# Side-chain changes in a minibinder against a monooxygenase

The target is a monooxygenase from Mycobacteriaceae.

Target sequence: MSIHADRAATVGVVLMKSEEAQAVVEYCRDCDPSITVTDCGTYFLLQSTGDIRIPLPEVAEYLGKPLGLSRFLVVMSTYYGRVQTTDDEFVVTPEVTQFEGVQGAPAR

Starting binder sequence: SKKEVEELKKKAYEIAKKSPKISPEEQEKIVERMVYLLREEGVSVEYLIFHVKVIVDAYDKHPGPWKVPLPNQ

All structures and binding outcomes described here are computational predictions, not measurements.

Step 1. Changing Y to F at position 59, in the binder's third helix, leaves predicted binding unchanged. Either ring only grazes the target's T78, so the tyrosine hydroxyl appears to contribute little. Nearby, binder H51 loses its hydrogen bond to the backbone of target V74 at no evident cost. The starting sequence remains the template, the best design so far, on which each change is made.

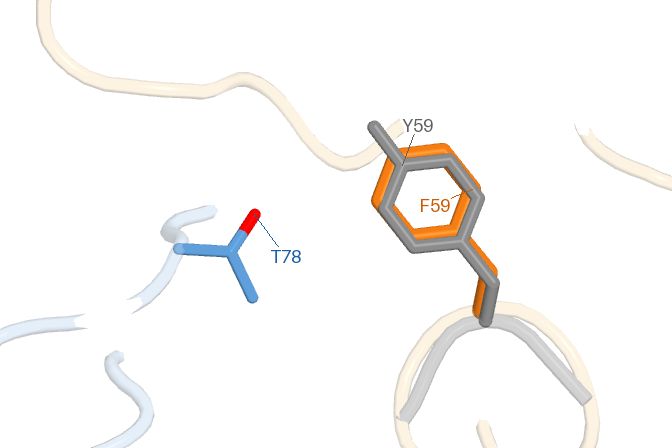
Y to F at position 59 beside target T78, with the old side chain gray, the new one orange and target residues blue. Dashes in these pictures mark polar contacts in a single prediction; the text counts only contacts that most of the models share.

Step 2. P to F at position 69, in the binder's C-terminal loop, is predicted to be helpful. Proline lies against the target's M76 and Y79, whereas phenylalanine reaches L73 and V83. The larger side chain probably shields these two aliphatic residues from water, which the compact proline ring is too short to do. F69 enters the template.

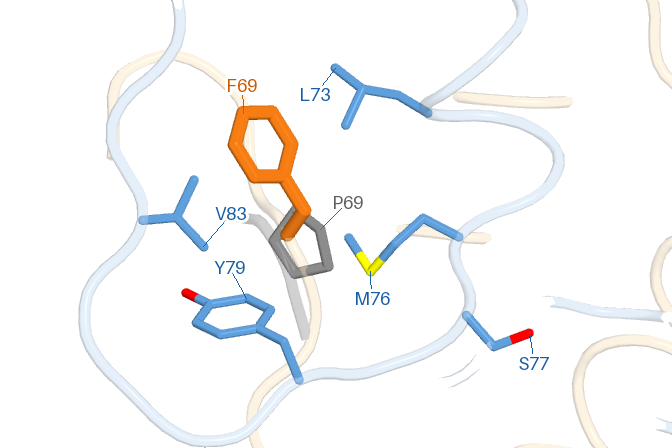
P to F at position 69, with target L73, M76, S77, Y79 and V83.

Step 3. R to E at position 33, in the second helix, is expected to reduce affinity. Arginine donates a hydrogen bond to the backbone of target L73. Glutamate cannot do so and only brushes target S77, although binder F69 gains contact with target Y79. A plausible cause of the loss is a negative charge near backbone carbonyl oxygens, which are themselves partly negative. The template keeps R33.

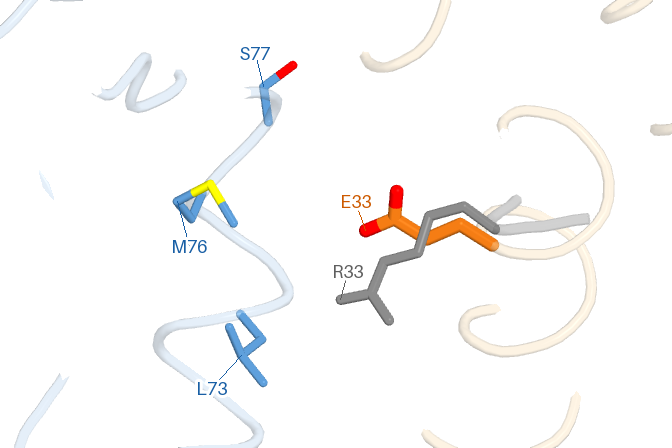
R to E at position 33, with target L73, M76 and S77.

Step 4. A to Q at position 58, in the third helix, is predicted to be harmless but brings no gain. Alanine rests on target Y43. Glutamine adds contact with target V14 and a hydrogen bond to T78, while binder F69 picks up target M76. However, binder I55 loses target S77, and binder D57 loses both its hydrogen bond and its packing with Y43. These gains and losses may cancel, and A58 stays.

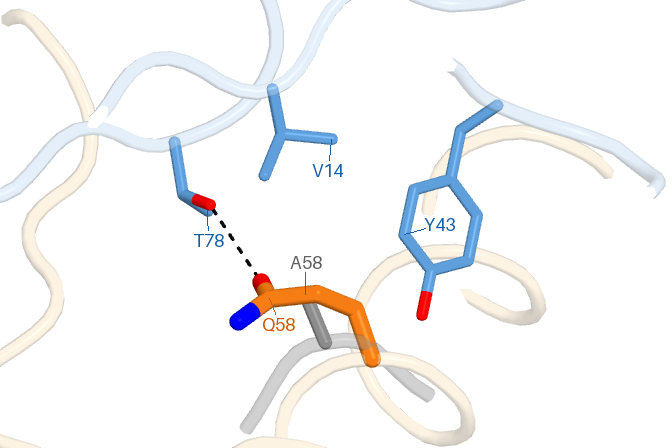
A to Q at position 58, with target V14, Y43 and T78.

Step 5. With A to S at position 58, predicted binding is again unchanged. Serine sits only loosely by target V14, Y43 and T78, and binder H51 loses its hydrogen bond to target S77. Neither that bond nor alanine's contact with Y43 seems essential. The template retains alanine.

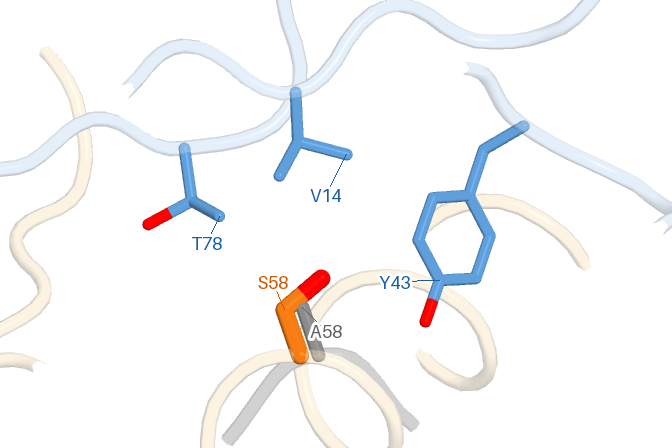
A to S at position 58, with target V14, Y43 and T78.

Step 6. P to L at position 65, in the C-terminal loop, makes no difference to predicted binding. Proline sits against the ring of target Y80, while leucine merely skims Y79 and Y80. A larger hydrophobic group probably offers little when it finds no surface to settle against. P65 is kept.

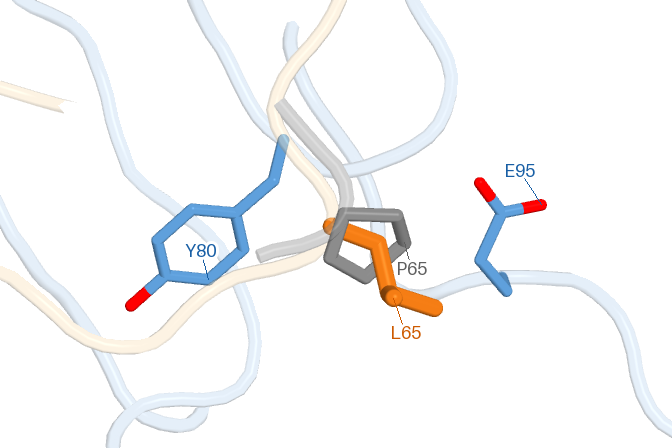
P to L at position 65, with target Y80 and E95.

Step 7. K to V at position 67, in the same loop, is a predicted loss. Both residues use their backbone to hydrogen-bond with target T78 and Y79, and both lie against Y79. Only lysine also forms a hydrogen bond to the backbone of target G81 and a salt bridge with E95. Binder F69 gains contact with target M76 and Y79, but this apparently cannot replace the work of lysine's charged tip. K67 remains.

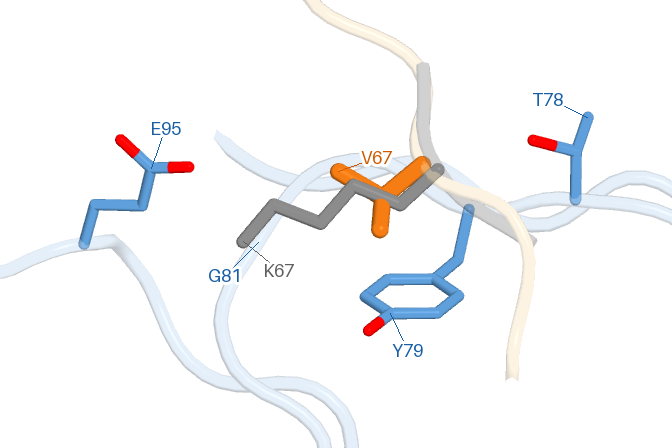
K to V at position 67, with target T78, Y79, G81 and E95.

Step 8. G to K at position 64, also in this loop, is expected to enhance affinity. Glycine, with no side chain, scarcely meets target Y80. Lysine lies against that ring and hydrogen-bonds to the backbone of target D6. Its hydrocarbon stem suits an aromatic surface and its amino group suits a carbonyl oxygen, which together likely outweigh binder W66 losing contact with target L45. K64 joins F69 in the template.

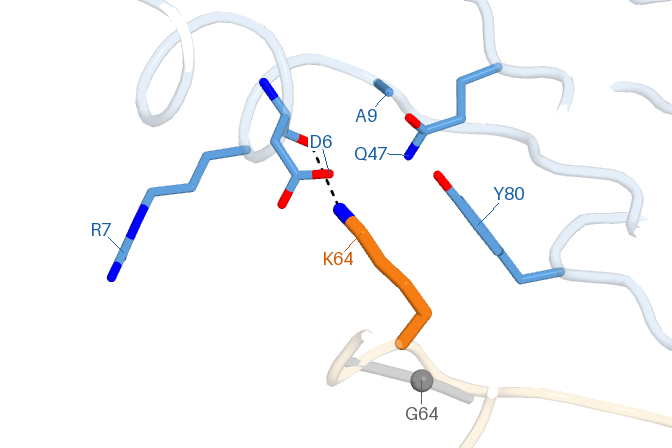
G to K at position 64, with target D6, R7, A9, Q47 and Y80.

Step 9. I to F at position 55, in the third helix, is predicted to be harmful. Isoleucine contacts target S77, and phenylalanine covers both S77 and T78. Binder Y47 and Y59 gain packing on target V74 and T78 respectively, and binder R33 gains a hydrogen bond to the backbone of target M76. Binder H51 loses its bond to S77, but that was tolerated in step 5. The contacts do not explain the outcome, though the rigid ring may be too bulky here. I55 stays.

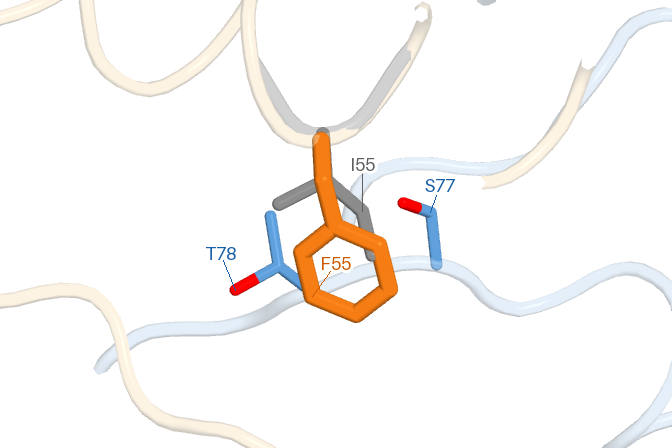
I to F at position 55, with target S77 and T78.

Step 10. A to M at position 58 is inferior by the score. In the current template, alanine only lightly touches target V14, Y43 and T78. Methionine presses on all three and on L45, and binder H51 regains its bond to the backbone of target V74. Meanwhile, binder D57 loses its packing on Y43, and binder H62 its packing on L45. Glutamine also disturbed D57 without a net penalty, so methionine's intrusion at L45 is a possible distinction. Alanine is retained.

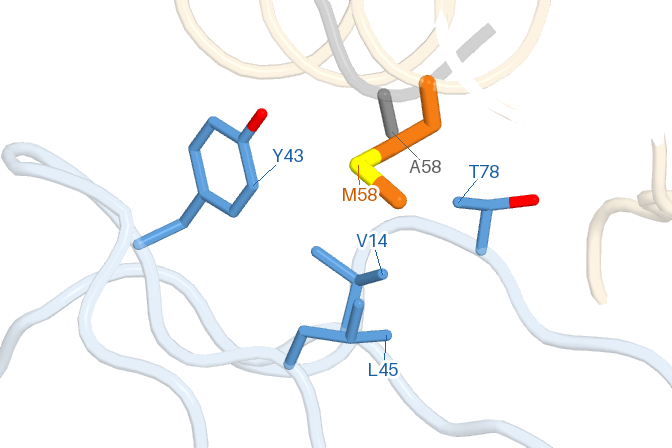
A to M at position 58, with target V14, Y43, L45 and T78.

Step 11. For F to R at position 50, in the third helix, predicted binding is unchanged. Phenylalanine covers target M16 and T42, whereas arginine makes only glancing contact with M16. Binder Y47 gains contact with target V74, which may compensate. Alternatively, the position may be exposed enough to accept a charge. The template keeps F50.

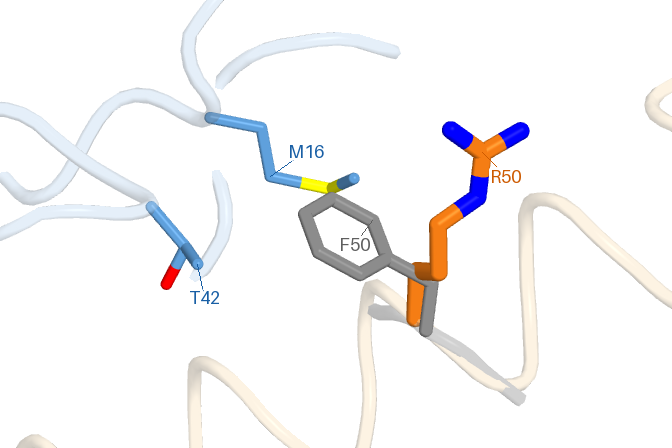
F to R at position 50, with target M16 and T42.

Step 12. K to R at position 61, at the end of the third helix, is neither a predicted gain nor a loss. Lysine has no lasting contact with the target, while arginine reaches the backbone of target C40 with a hydrogen bond. Such a bond at the rim of an interface competes with water and may yield little. K61 stays.

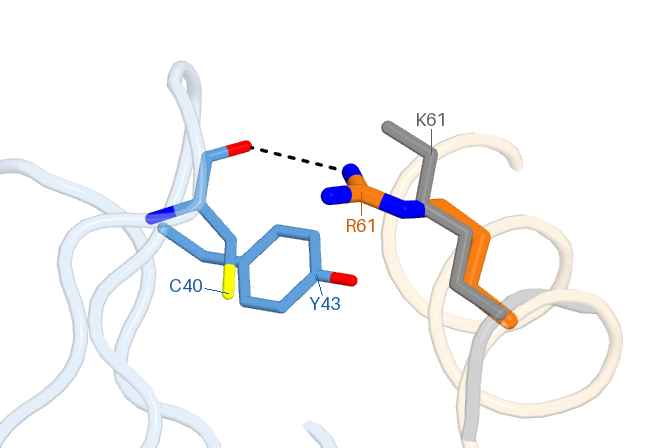
K to R at position 61, with target C40 and Y43.

Step 13. R to F at position 33 is predicted to be harmless. The hydrogen bond to the backbone of target L73 disappears, and the ring only brushes L73, M76 and S77. Binder L37 now contacts L73, and binder Y47 gains packing and a hydrogen bond at target V74. Since phenylalanine and glutamate both forfeit arginine's bond, the penalty in step 3 more likely reflects the acidic group or a lack of compensating contacts. R33 is retained.

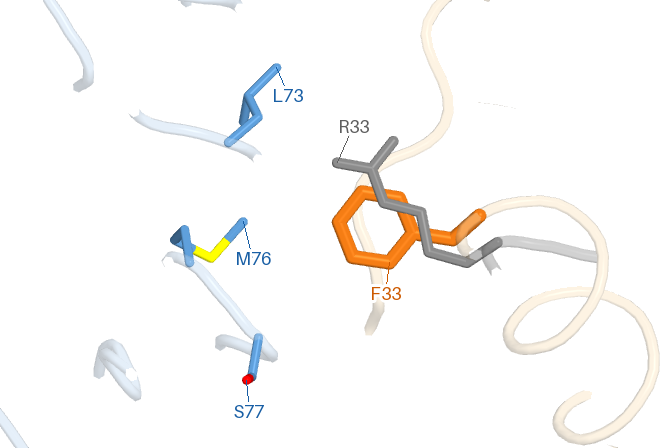
R to F at position 33, with target L73, M76 and S77.

Step 14. Y to F at position 47, in the third helix, leaves expected affinity as it was. Both rings lie on target M16, and phenylalanine also touches V74, while binder A58 regains contact with target Y43. In this template the ring appears sufficient without its hydroxyl. With no advantage to the change, Y47 stays.

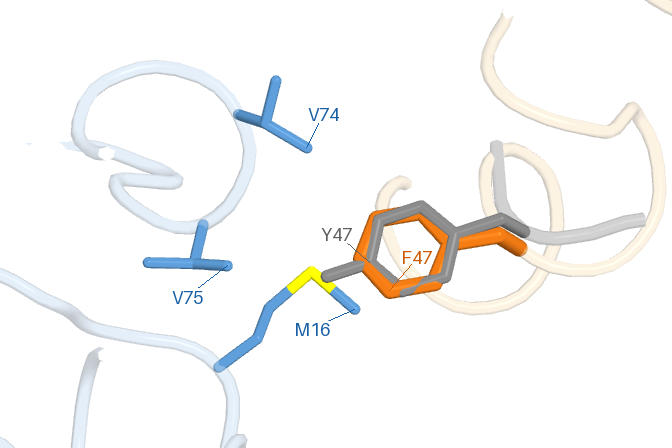
Y to F at position 47, with target M16, V74 and V75.

Step 15. Predicted binding is improved by H to M at position 51, in the third helix. Both side chains contact target M16 and S77, but methionine gives up histidine's hydrogen bond to S77. Binder Y47 gains packing on target V74 and a hydrogen bond to its backbone, and binder I55 extends to target T78, although binder L37 loses V74. A flexible, nonpolar chain probably fits beside M16 better than a polar ring and lets its neighbors settle. M51 enters the template.

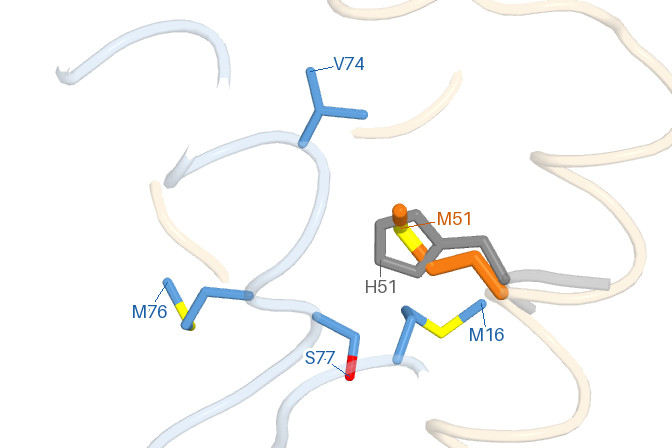
H to M at position 51, with target M16, V74, M76 and S77.

Step 16. F to L at position 69 is predicted to be neutral. Leucine preserves the contacts with target L73 and V83 and adds M76 and Y79, the pair that proline touched. This suggests that covering L73 and V83 is what matters, and that an aromatic ring is not required. The template keeps F69.

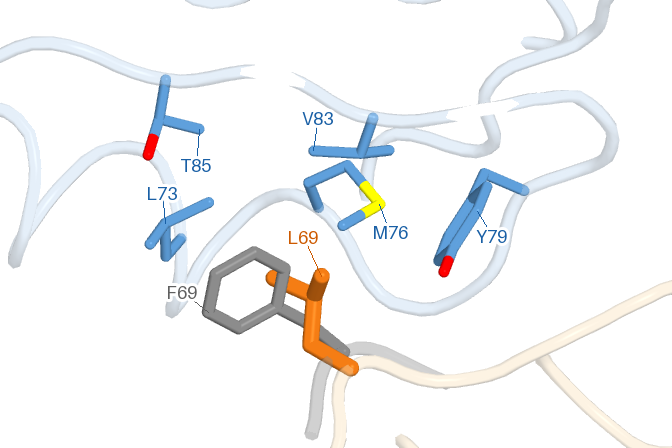
F to L at position 69, with target L73, M76, Y79, V83 and T85.

The best design carries three changes: H to M at position 51, G to K at position 64 and P to F at position 69. It is far superior to the starting binder by the score, and its interface is modelled with confidence.

Final binder sequence: SKKEVEELKKKAYEIAKKSPKISPEEQEKIVERMVYLLREEGVSVEYLIFMVKVIVDAYDKHPKPWKVFLPNQ

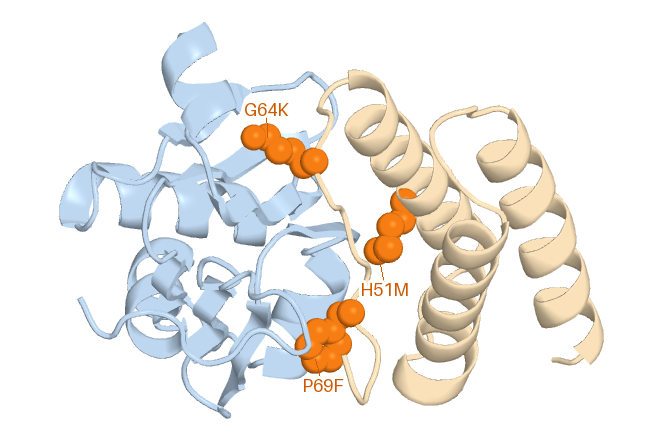
The final complex, with the target pale blue, the binder pale orange and the side chains that differ from the start as orange spheres.

On this target, the predictions favor a largely nonpolar helix face over target M16, formed by binder Y47, F50, M51 and V54. Methionine is preferred to histidine at position 51, while position 47 accepted either aromatic ring before that change and position 50 tolerates arginine. Alongside, binder I55 covers target S77 and T78, and binder D57 hydrogen-bonds to target Y43. Binder V43 rests on target V74, and binder R33 bonds to the backbone of target L73.

In the C-terminal loop, the predictions favor long, basic side chains at positions 64 and 67. In the final model, binder K64 lies on target Y80 and bonds to the backbones of D6 and A9. Binder K67 pairs its backbone with target Y79 and reaches G81 and E95. Between them, binder W66 contacts target V14 and T78 through Y80, though it was never varied. Position 69 is best served by a sizeable hydrophobic residue, phenylalanine or leucine, that reaches target L73 and V83.

The predictions disfavor glutamate at position 33, phenylalanine at 55, methionine at 58 and valine at 67. Added contacts alone are a poor guide, particularly at positions 55 and 58, where a larger side chain can touch more of the target and still reduce predicted binding.